Designing a minibinder for a LytTR-type domain protein

The target is an HTH LytTR-type domain-containing protein from Eubacteriales, or possibly one domain of it. The site spans strands and loops, with aromatic and aliphatic side chains among charged, mostly acidic ones.

Target sequence: MKIRVEHGEYEENELILRCKELDEECLSVLALLRERGAKLAASKDGETHMLSPNDICYAETVDGKTFLYTPDVVLETGHSLAALQDKYEEAGFIRIGKSQLVNLCHAAKLRSLPNSRIELTLKNGERLIASRHYIQNLKEKLGLLE

Starting 64-residue binder: NMSSKKTMLIVLKRWYRRIVNRYEWVLQRPGDEGREEELKELEKLLAEVMKEIMELEREIEEAQ

Here is the predicted structure of the unmutated complex.
Amino acid sequence: MKIRVEHGEYEENELILRCKELDEECLSVLALLRERGAKLAASKDGETHMLSPNDICYAETVDGKTFLYTPDVVLETGHSLAALQDKYEEAGFIRIGKSQLVNLCHAAKLRSLPNSRIELTLKNGERLIASRHYIQNLKEKLGLLE
Amino acid sequence: NMSSKKTMLIVLKRWYRRIVNRYEWVLQRPGDEGREEELKELEKLLAEVMKEIMELEREIEEAQ
Repeated sequence: MKIRVEHGEYEENELILRCKELDEECLSVLALLRERGAKLAASKDGETHMLSPNDICYAETVDGKTFLYTPDVVLETGHSLAALQDKYEEAGFIRIGKSQLVNLCHAAKLRSLPNSRIELTLKNGERLIASRHYIQNLKEKLGLLE
Repeated sequence: NMSSKKTMLIVLKRWYRRIVNRYEWVLQRPGDEGREEELKELEKLLAEVMKEIMELEREIEEAQ
């Protein structure tokens, strides 16, 4: 990876990631940037937990409530799926369905399914289904456009 | 409340199925270093999630 720093008078600091594909190297850089972000509050059994975004494999809305899935526990958050998407968009969180958001840092592979769906396999072996309406954006983010 | 418990039950049952799929995926990988340890951790996780599911089912039944 080539690194360049441009000094000057800017309104805010900017980081530009130029890549042909959003591969593992690029996702690792995004993960480091997320570790500097604000932690997320989530709850389980009436207790509040503070999560790093890197702990989150994916998020899901069920009956109007948002749940965060880590490798070993599921917690409820007060944040909407849209708020999570907006907050972590640049860190690799992407919509794969009406009610699902995935952290691409945990993605390992994609497999085409019938009816224009994609099976997304996470690094921990969990499998999620990206519905046909979200496949184009997923492919664009990963650099797999045809 | 009862609505929240029913929602969490749905969530945990879906997650349990995904963990089963993880377990099956690991089983199909021959010779990987750390495979046996990963299988043991997944078996522990499956047992913990099933315990939570059963507890929620009991709580919902007792409230009726």

The binder's first helix supplies most of the contacts, and its second adds L45 and E52. Nothing here is measured in a lab: every structure and outcome is a computed prediction. Each round makes replacements in the current lead, initially the starting design.

Do W15Y, R22T and W25D make a stronger or weaker binder? Far weaker, by prediction. W15 lay against target Y69 and V74, R22 formed a salt bridge with target E126, and W25 covered target G125. The variant cannot be placed reliably, and no single replacement can be blamed.

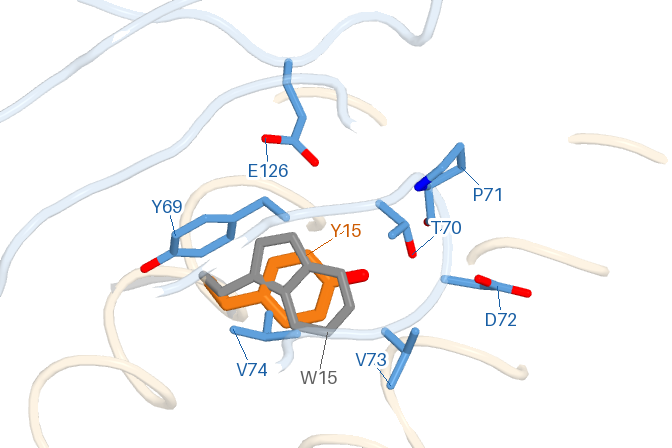
W15Y near target Y69 and V74, with the old side chain gray, the new orange and target residues blue. Here and below, any dashes link polar atoms that lie close in one sampled model; the description keeps to bonds found in a majority of the models.

Do S3Q, S4D and W25R weaken or strengthen the grip? They are predicted to strengthen it, and this becomes the current lead. D4 turns a hydrogen bond with target K65 into a salt bridge, while Q3 only grazes target D63. R25 hydrogen-bonds to the backbone of target G125 and lies against target R127 despite their like charges. Either new bond could explain the gain.

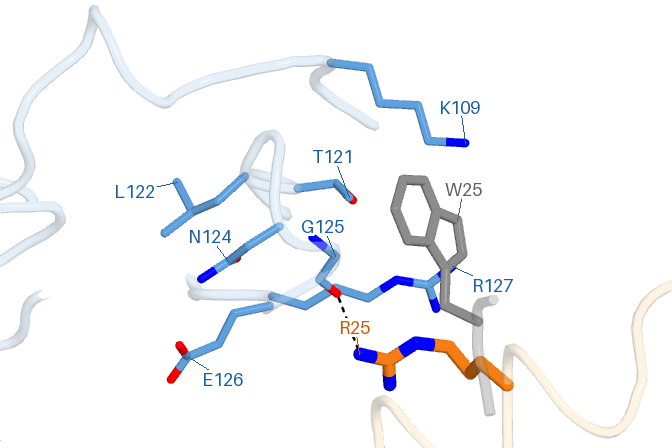
W25R beside target G125 and R127.

Is the variant with N21H, R25Y and L39V an improvement? No, it is a predicted step backward. Y25 rests on target G125 without arginine's backbone hydrogen bond, and binder R22 loses its own to target N124. H21 hardly reaches the target and V39 makes no lasting contact, so the cause is unclear.

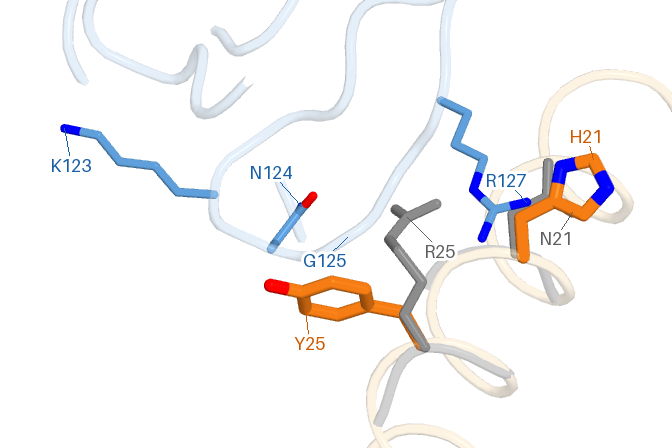
R25Y and N21H near target G125 and R127.

Are R18Q, V20E and R25Y positive, negative or null for predicted affinity? Strongly negative, most likely. R18 hydrogen-bonded to target Y58 and paired with target E60. The binder now sits differently, with Q18 at target G92 and L104, suggesting that the arginine helped fix its position.

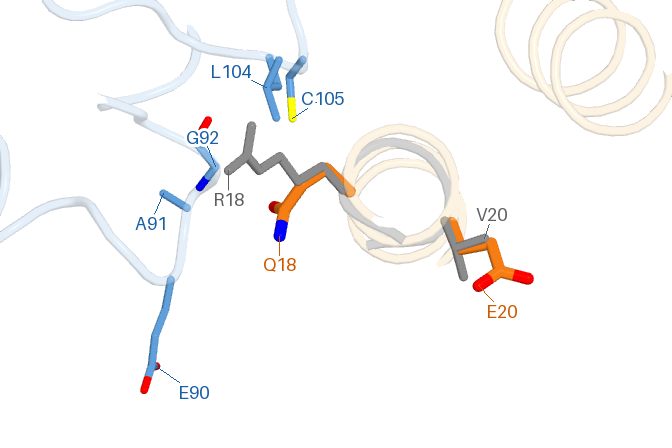
R18Q and V20E, with target G92 and L104.

How does the variant with K13Q, N21H and R25Y bind? About as well as the current lead, by prediction, so it is not kept. Q13 stays clear of the target, Y25 again rests on target G125, and binder R22 regains its salt bridge with target E126. Arginine at 25 is thus dispensable here, and the difference from the third round lies with K13Q or L39V.

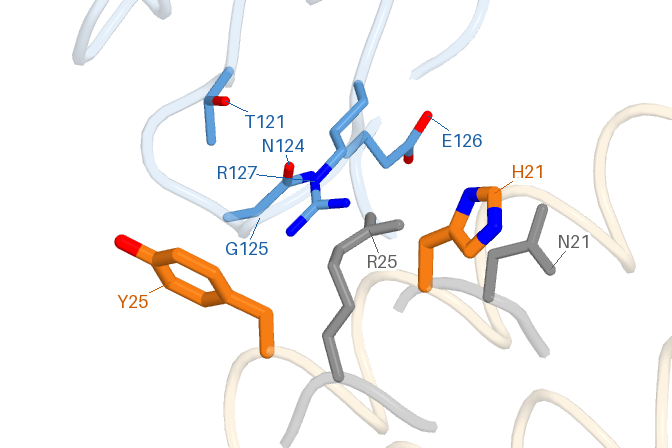
R25Y and N21H beside target N124, G125 and E126.

Could D4T, W15L and R25Q give a tighter hold? No, the modelled hold is much looser, with no dependable placement. Threonine lacks the charge that paired with target K65, and leucine may be too small to cover target Y69 and D72 through V74 as tryptophan did.

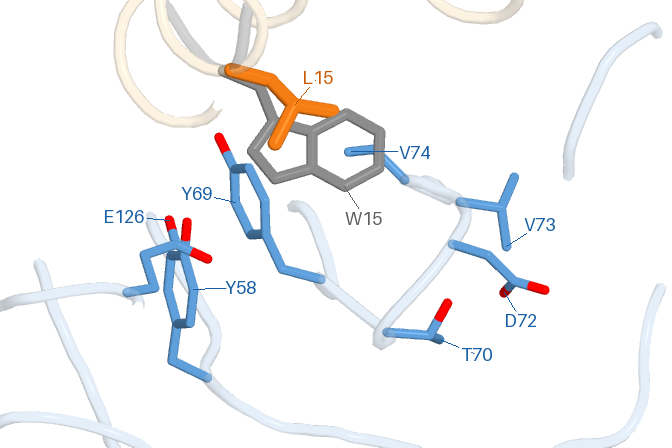
W15L near target Y69, D72 and V74.

Do V11I, R18K and R25K yield a stronger or weaker binder? A much weaker one is predicted. I11 keeps valine's partners, but K18 leaves target Y58 and E60 to pair with E126, and K25 loses the bond to target G125. Positive charge alone seems insufficient, perhaps because lysine lacks arginine's broad hydrogen-bonding tip.

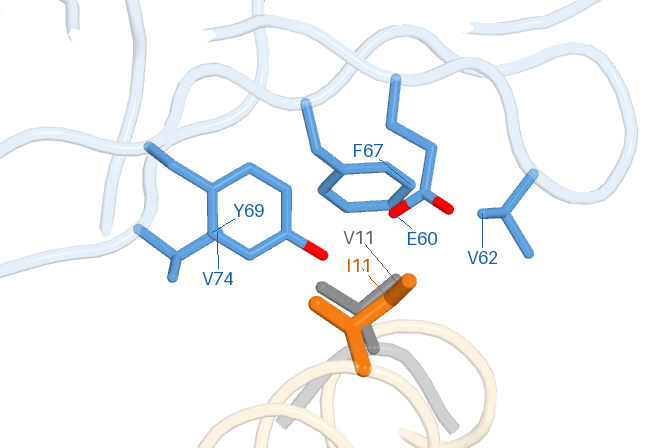
V11I among target V62, F67 and Y69.

Do R18F, R25Y and D32A weaken or strengthen the grip? They sharply weaken the computed grip, leaving the binder's position uncertain. Phenylalanine cannot reproduce the polar bonds of R18 to target Y58 and E60. D32, in a binder loop, had no regular target contact.

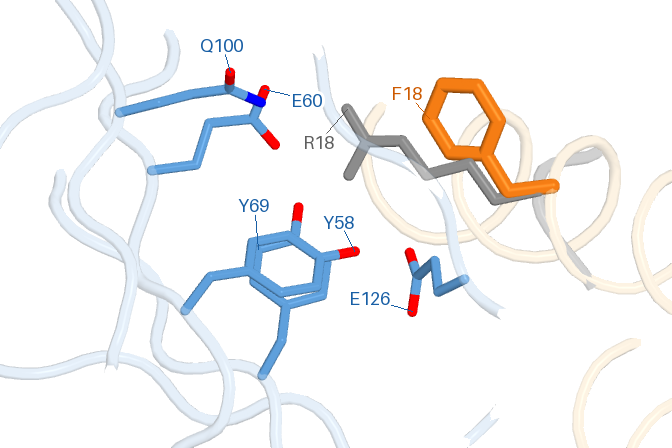
R18F near target Y58 and E60.

Are T7K, V11I and R22Q an improvement? No, they are a large predicted setback. T7 and V11 both sat against target V62 and F67. The binder now shifts, with K7 pairing with target D72, I11 moving to target G125 and E126, and Q22 to target R117 and I129. A long lysine may fit poorly where threonine sat.

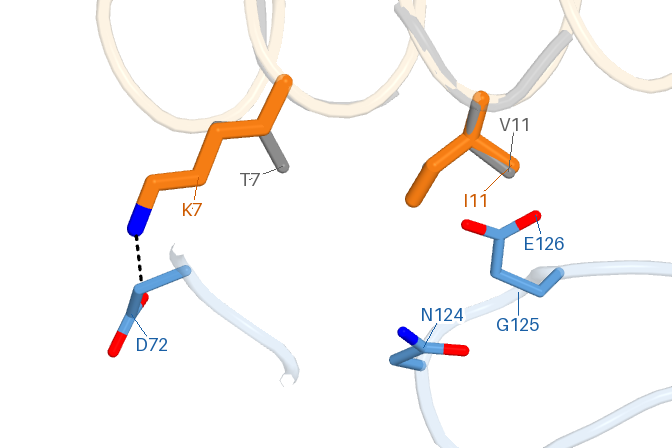
V11I and T7K, with target D72, G125 and E126.

How do D4E, I10F and W15T rate for predicted affinity? Very negative, most likely, and no reliable arrangement emerges. E4 keeps its charge and I10 only skimmed target V62 and D63, so losing tryptophan's broad ring is a plausible, though unisolated, cause.

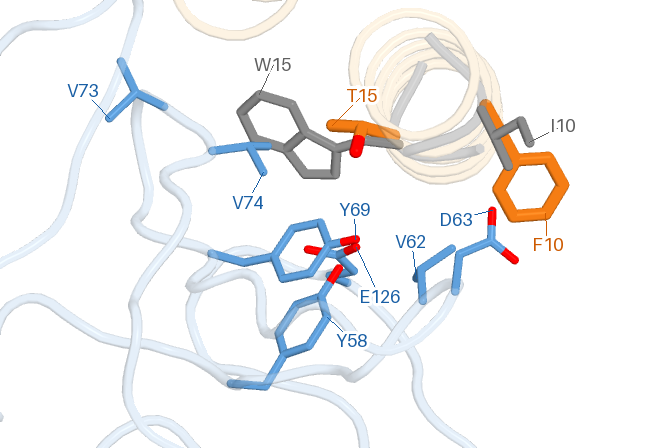
W15T and I10F, with target V62, Y69 and V74.

How does the variant with D4E, R14I and R18E bind? More weakly than the current lead, by prediction. Both arginines paired with target E60, which a glutamate would tend to repel. The binder relocates, putting I14 against target L138 and L142, and E18 against target G92 and L104.

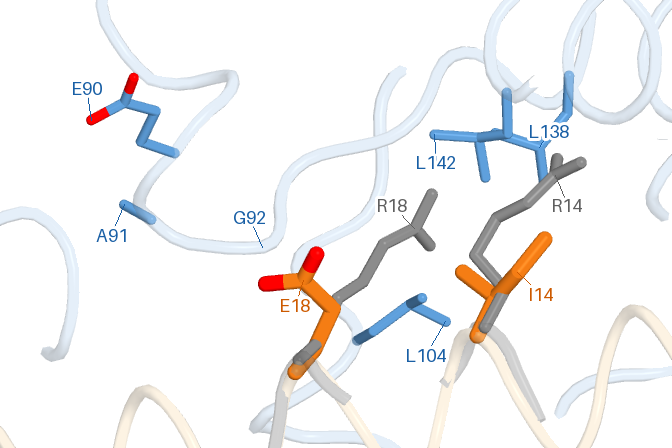
R18E and R14I, with target G92, L104, L138 and L142.

Could R22Q, R25Y and V26A tighten the hold? No, a far looser hold is expected. Position 22 trades a backbone hydrogen bond to target N124 for one to R127, Y25 lacks the bond to target G125, and binder T7 loses its bond to target D63. Position 26 has no persistent contact before or after.

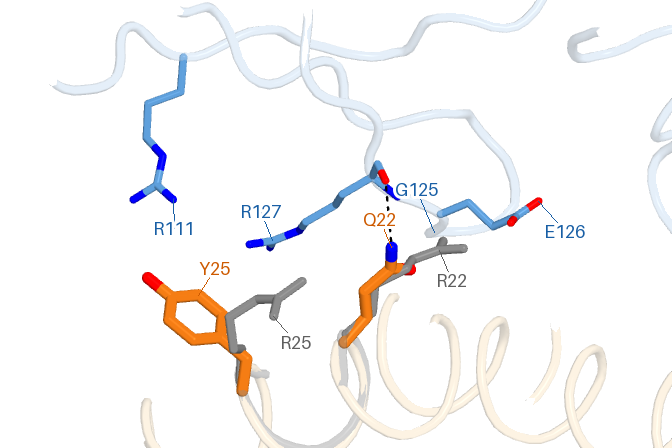
R22Q and R25Y near target E126 and R127.

Is the binder stronger or weaker with R14K, R22Y and R25E? Far weaker in the prediction, with no trustworthy placement. The three arginines engaged target E60 and the backbone at N124 and G125, so several polar anchors are probably disturbed together.

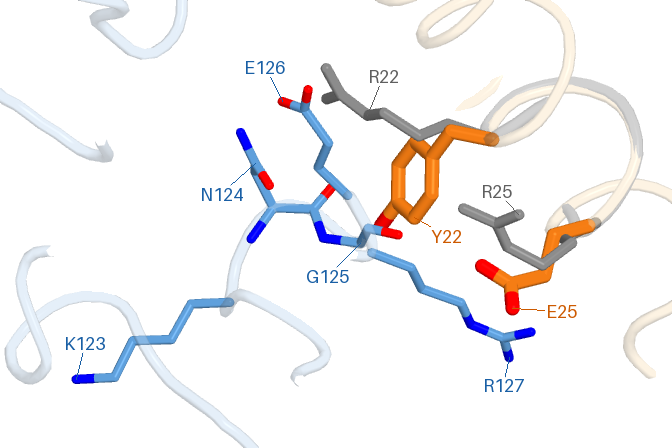
R22Y and R25E near target N124, G125 and E126.

What do R22Q, V26A and L39V do to the grip? They are predicted to weaken it greatly. Q22 keeps the backbone bond to target N124, but both it and binder R18 lose contact with target E126. A26 and V39 do not engage the target, though their smaller side chains might unsettle the binder's fold.

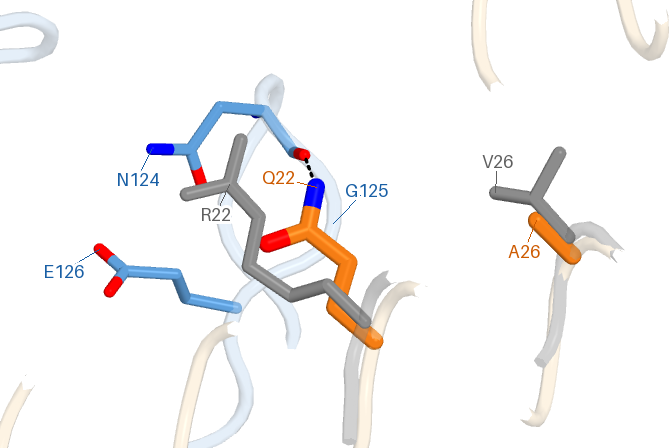
R22Q and V26A, with target N124 and E126.

Do R25M, L45I and E52F improve on the current lead? No, predicted binding falls steeply, and the binder finds no clear position. Methionine cannot donate arginine's hydrogen bond to target G125, phenylalanine cannot form the salt bridge with target K44, and isoleucine reshapes the side chain that met target D72.

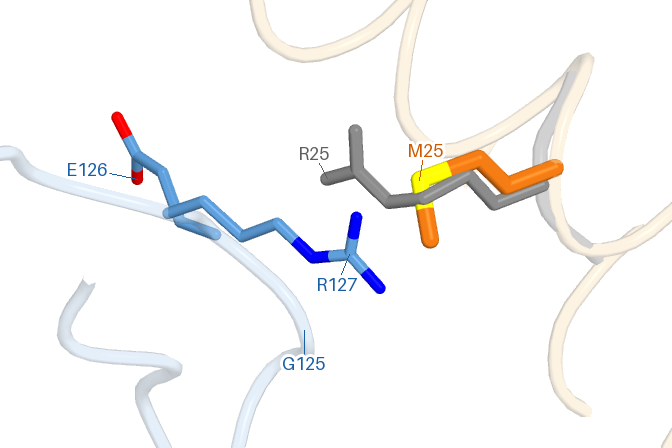
R25M beside target G125 and R127.

Are I10T, V20E and N21H positive, negative or null for predicted affinity? Positive, most likely, and this becomes the current lead. T10 only brushes target V62, much as isoleucine did, and positions 20 and 21 make no sustained contact before or after. The contacts do not explain the gain.

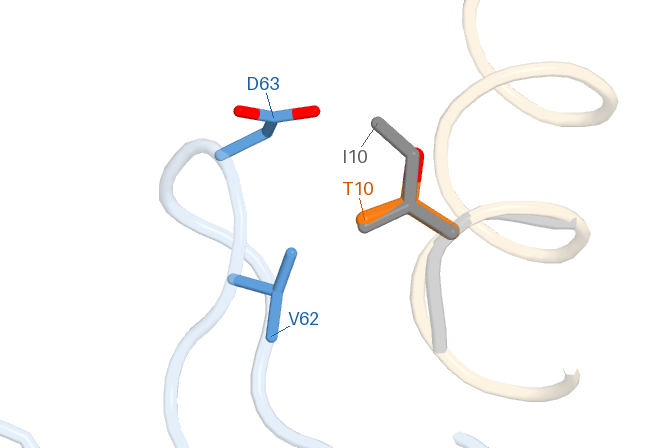
I10T near target V62 and D63.

How does this lead bind once given R22Q, R25Y and V26A? Much more weakly, by prediction, as with the earlier lead. Q22 hydrogen-bonds to target R127 and Y25 leans on it, apparently a poor exchange for the backbone bonds to target N124 and G125.

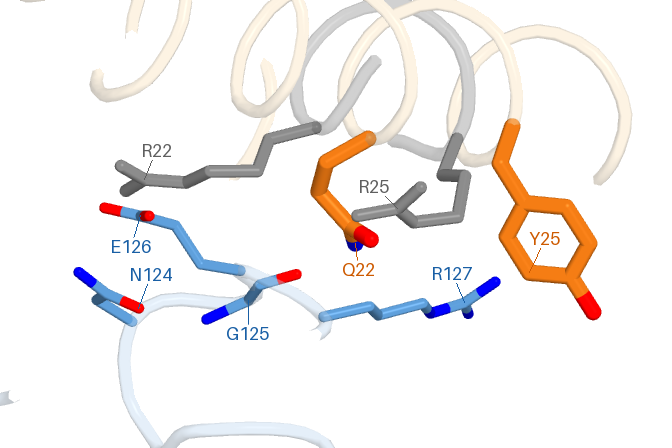
R22Q and R25Y beside target N124, G125 and R127.

Could R25G, L45V and E52M give a tighter hold? No, the computed hold is far looser. All three positions lose their contacts, including those with target G125, D72 and K44, respectively. Glycine may also destabilize the first helix.

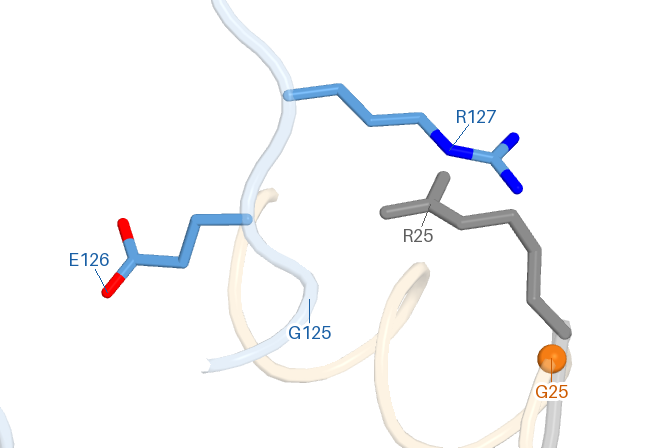
R25G near target G125, E126 and R127.

Do R18N, R25L and L45N make a stronger or weaker binder? A far weaker one is predicted. The short N18 gives up target Y58 and E60 and scarcely reaches E126, while L25 and N45 no longer engage the target.

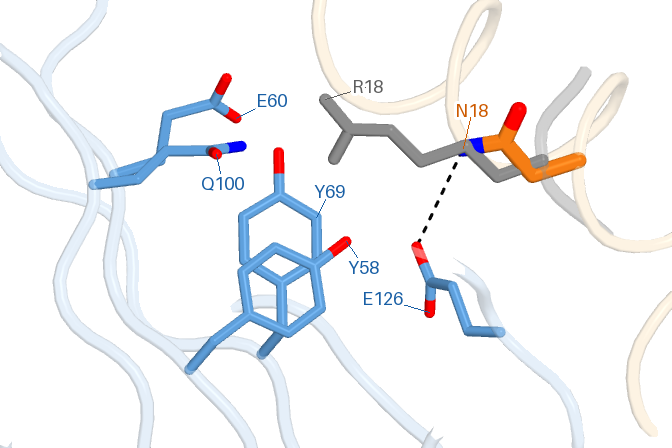
R18N near target Y58, E60 and E126.

The best design carries S3Q, S4D and W25R from the second round and I10T, V20E and N21H from the sixteenth. It is predicted to bind far better than the start, with a confidently modelled interface.

Final sequence: NMQDKKTMLTVLKRWYRRIEHRYERVLQRPGDEGREEELKELEKLLAEVMKEIMELEREIEEAQ

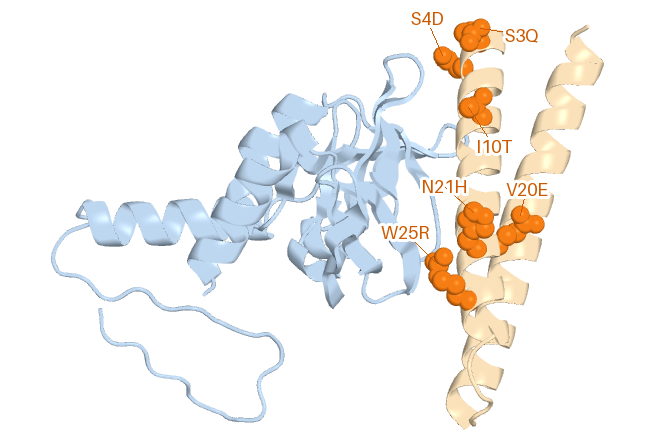
The final complex, with the target pale blue, the binder pale orange and side chains that differ from the start as orange spheres.

The predictions favor a helix that lays binder T7, M8, V11 and a large W15 across the patch formed by target V62, F67, Y69 and V74. Around it, they favor complementary charges: binder D4 for target K65, binder R14 and R18 for target E60, and binder E52 for target K44. Binder R22 and R25 supply long hydrogen-bond donors for the target backbone at N124 and G125, although tyrosine at 25 is tolerated in one combination. Binder L45 adds a contact with target D72.

Because replacements always come in groups, each position's role is an inference. Still, every variant that changes binder W15, R18 or R22 is predicted to bind worse, so the predictions argue most consistently against shrinking that tryptophan or exchanging those arginines, even for lysine at 18.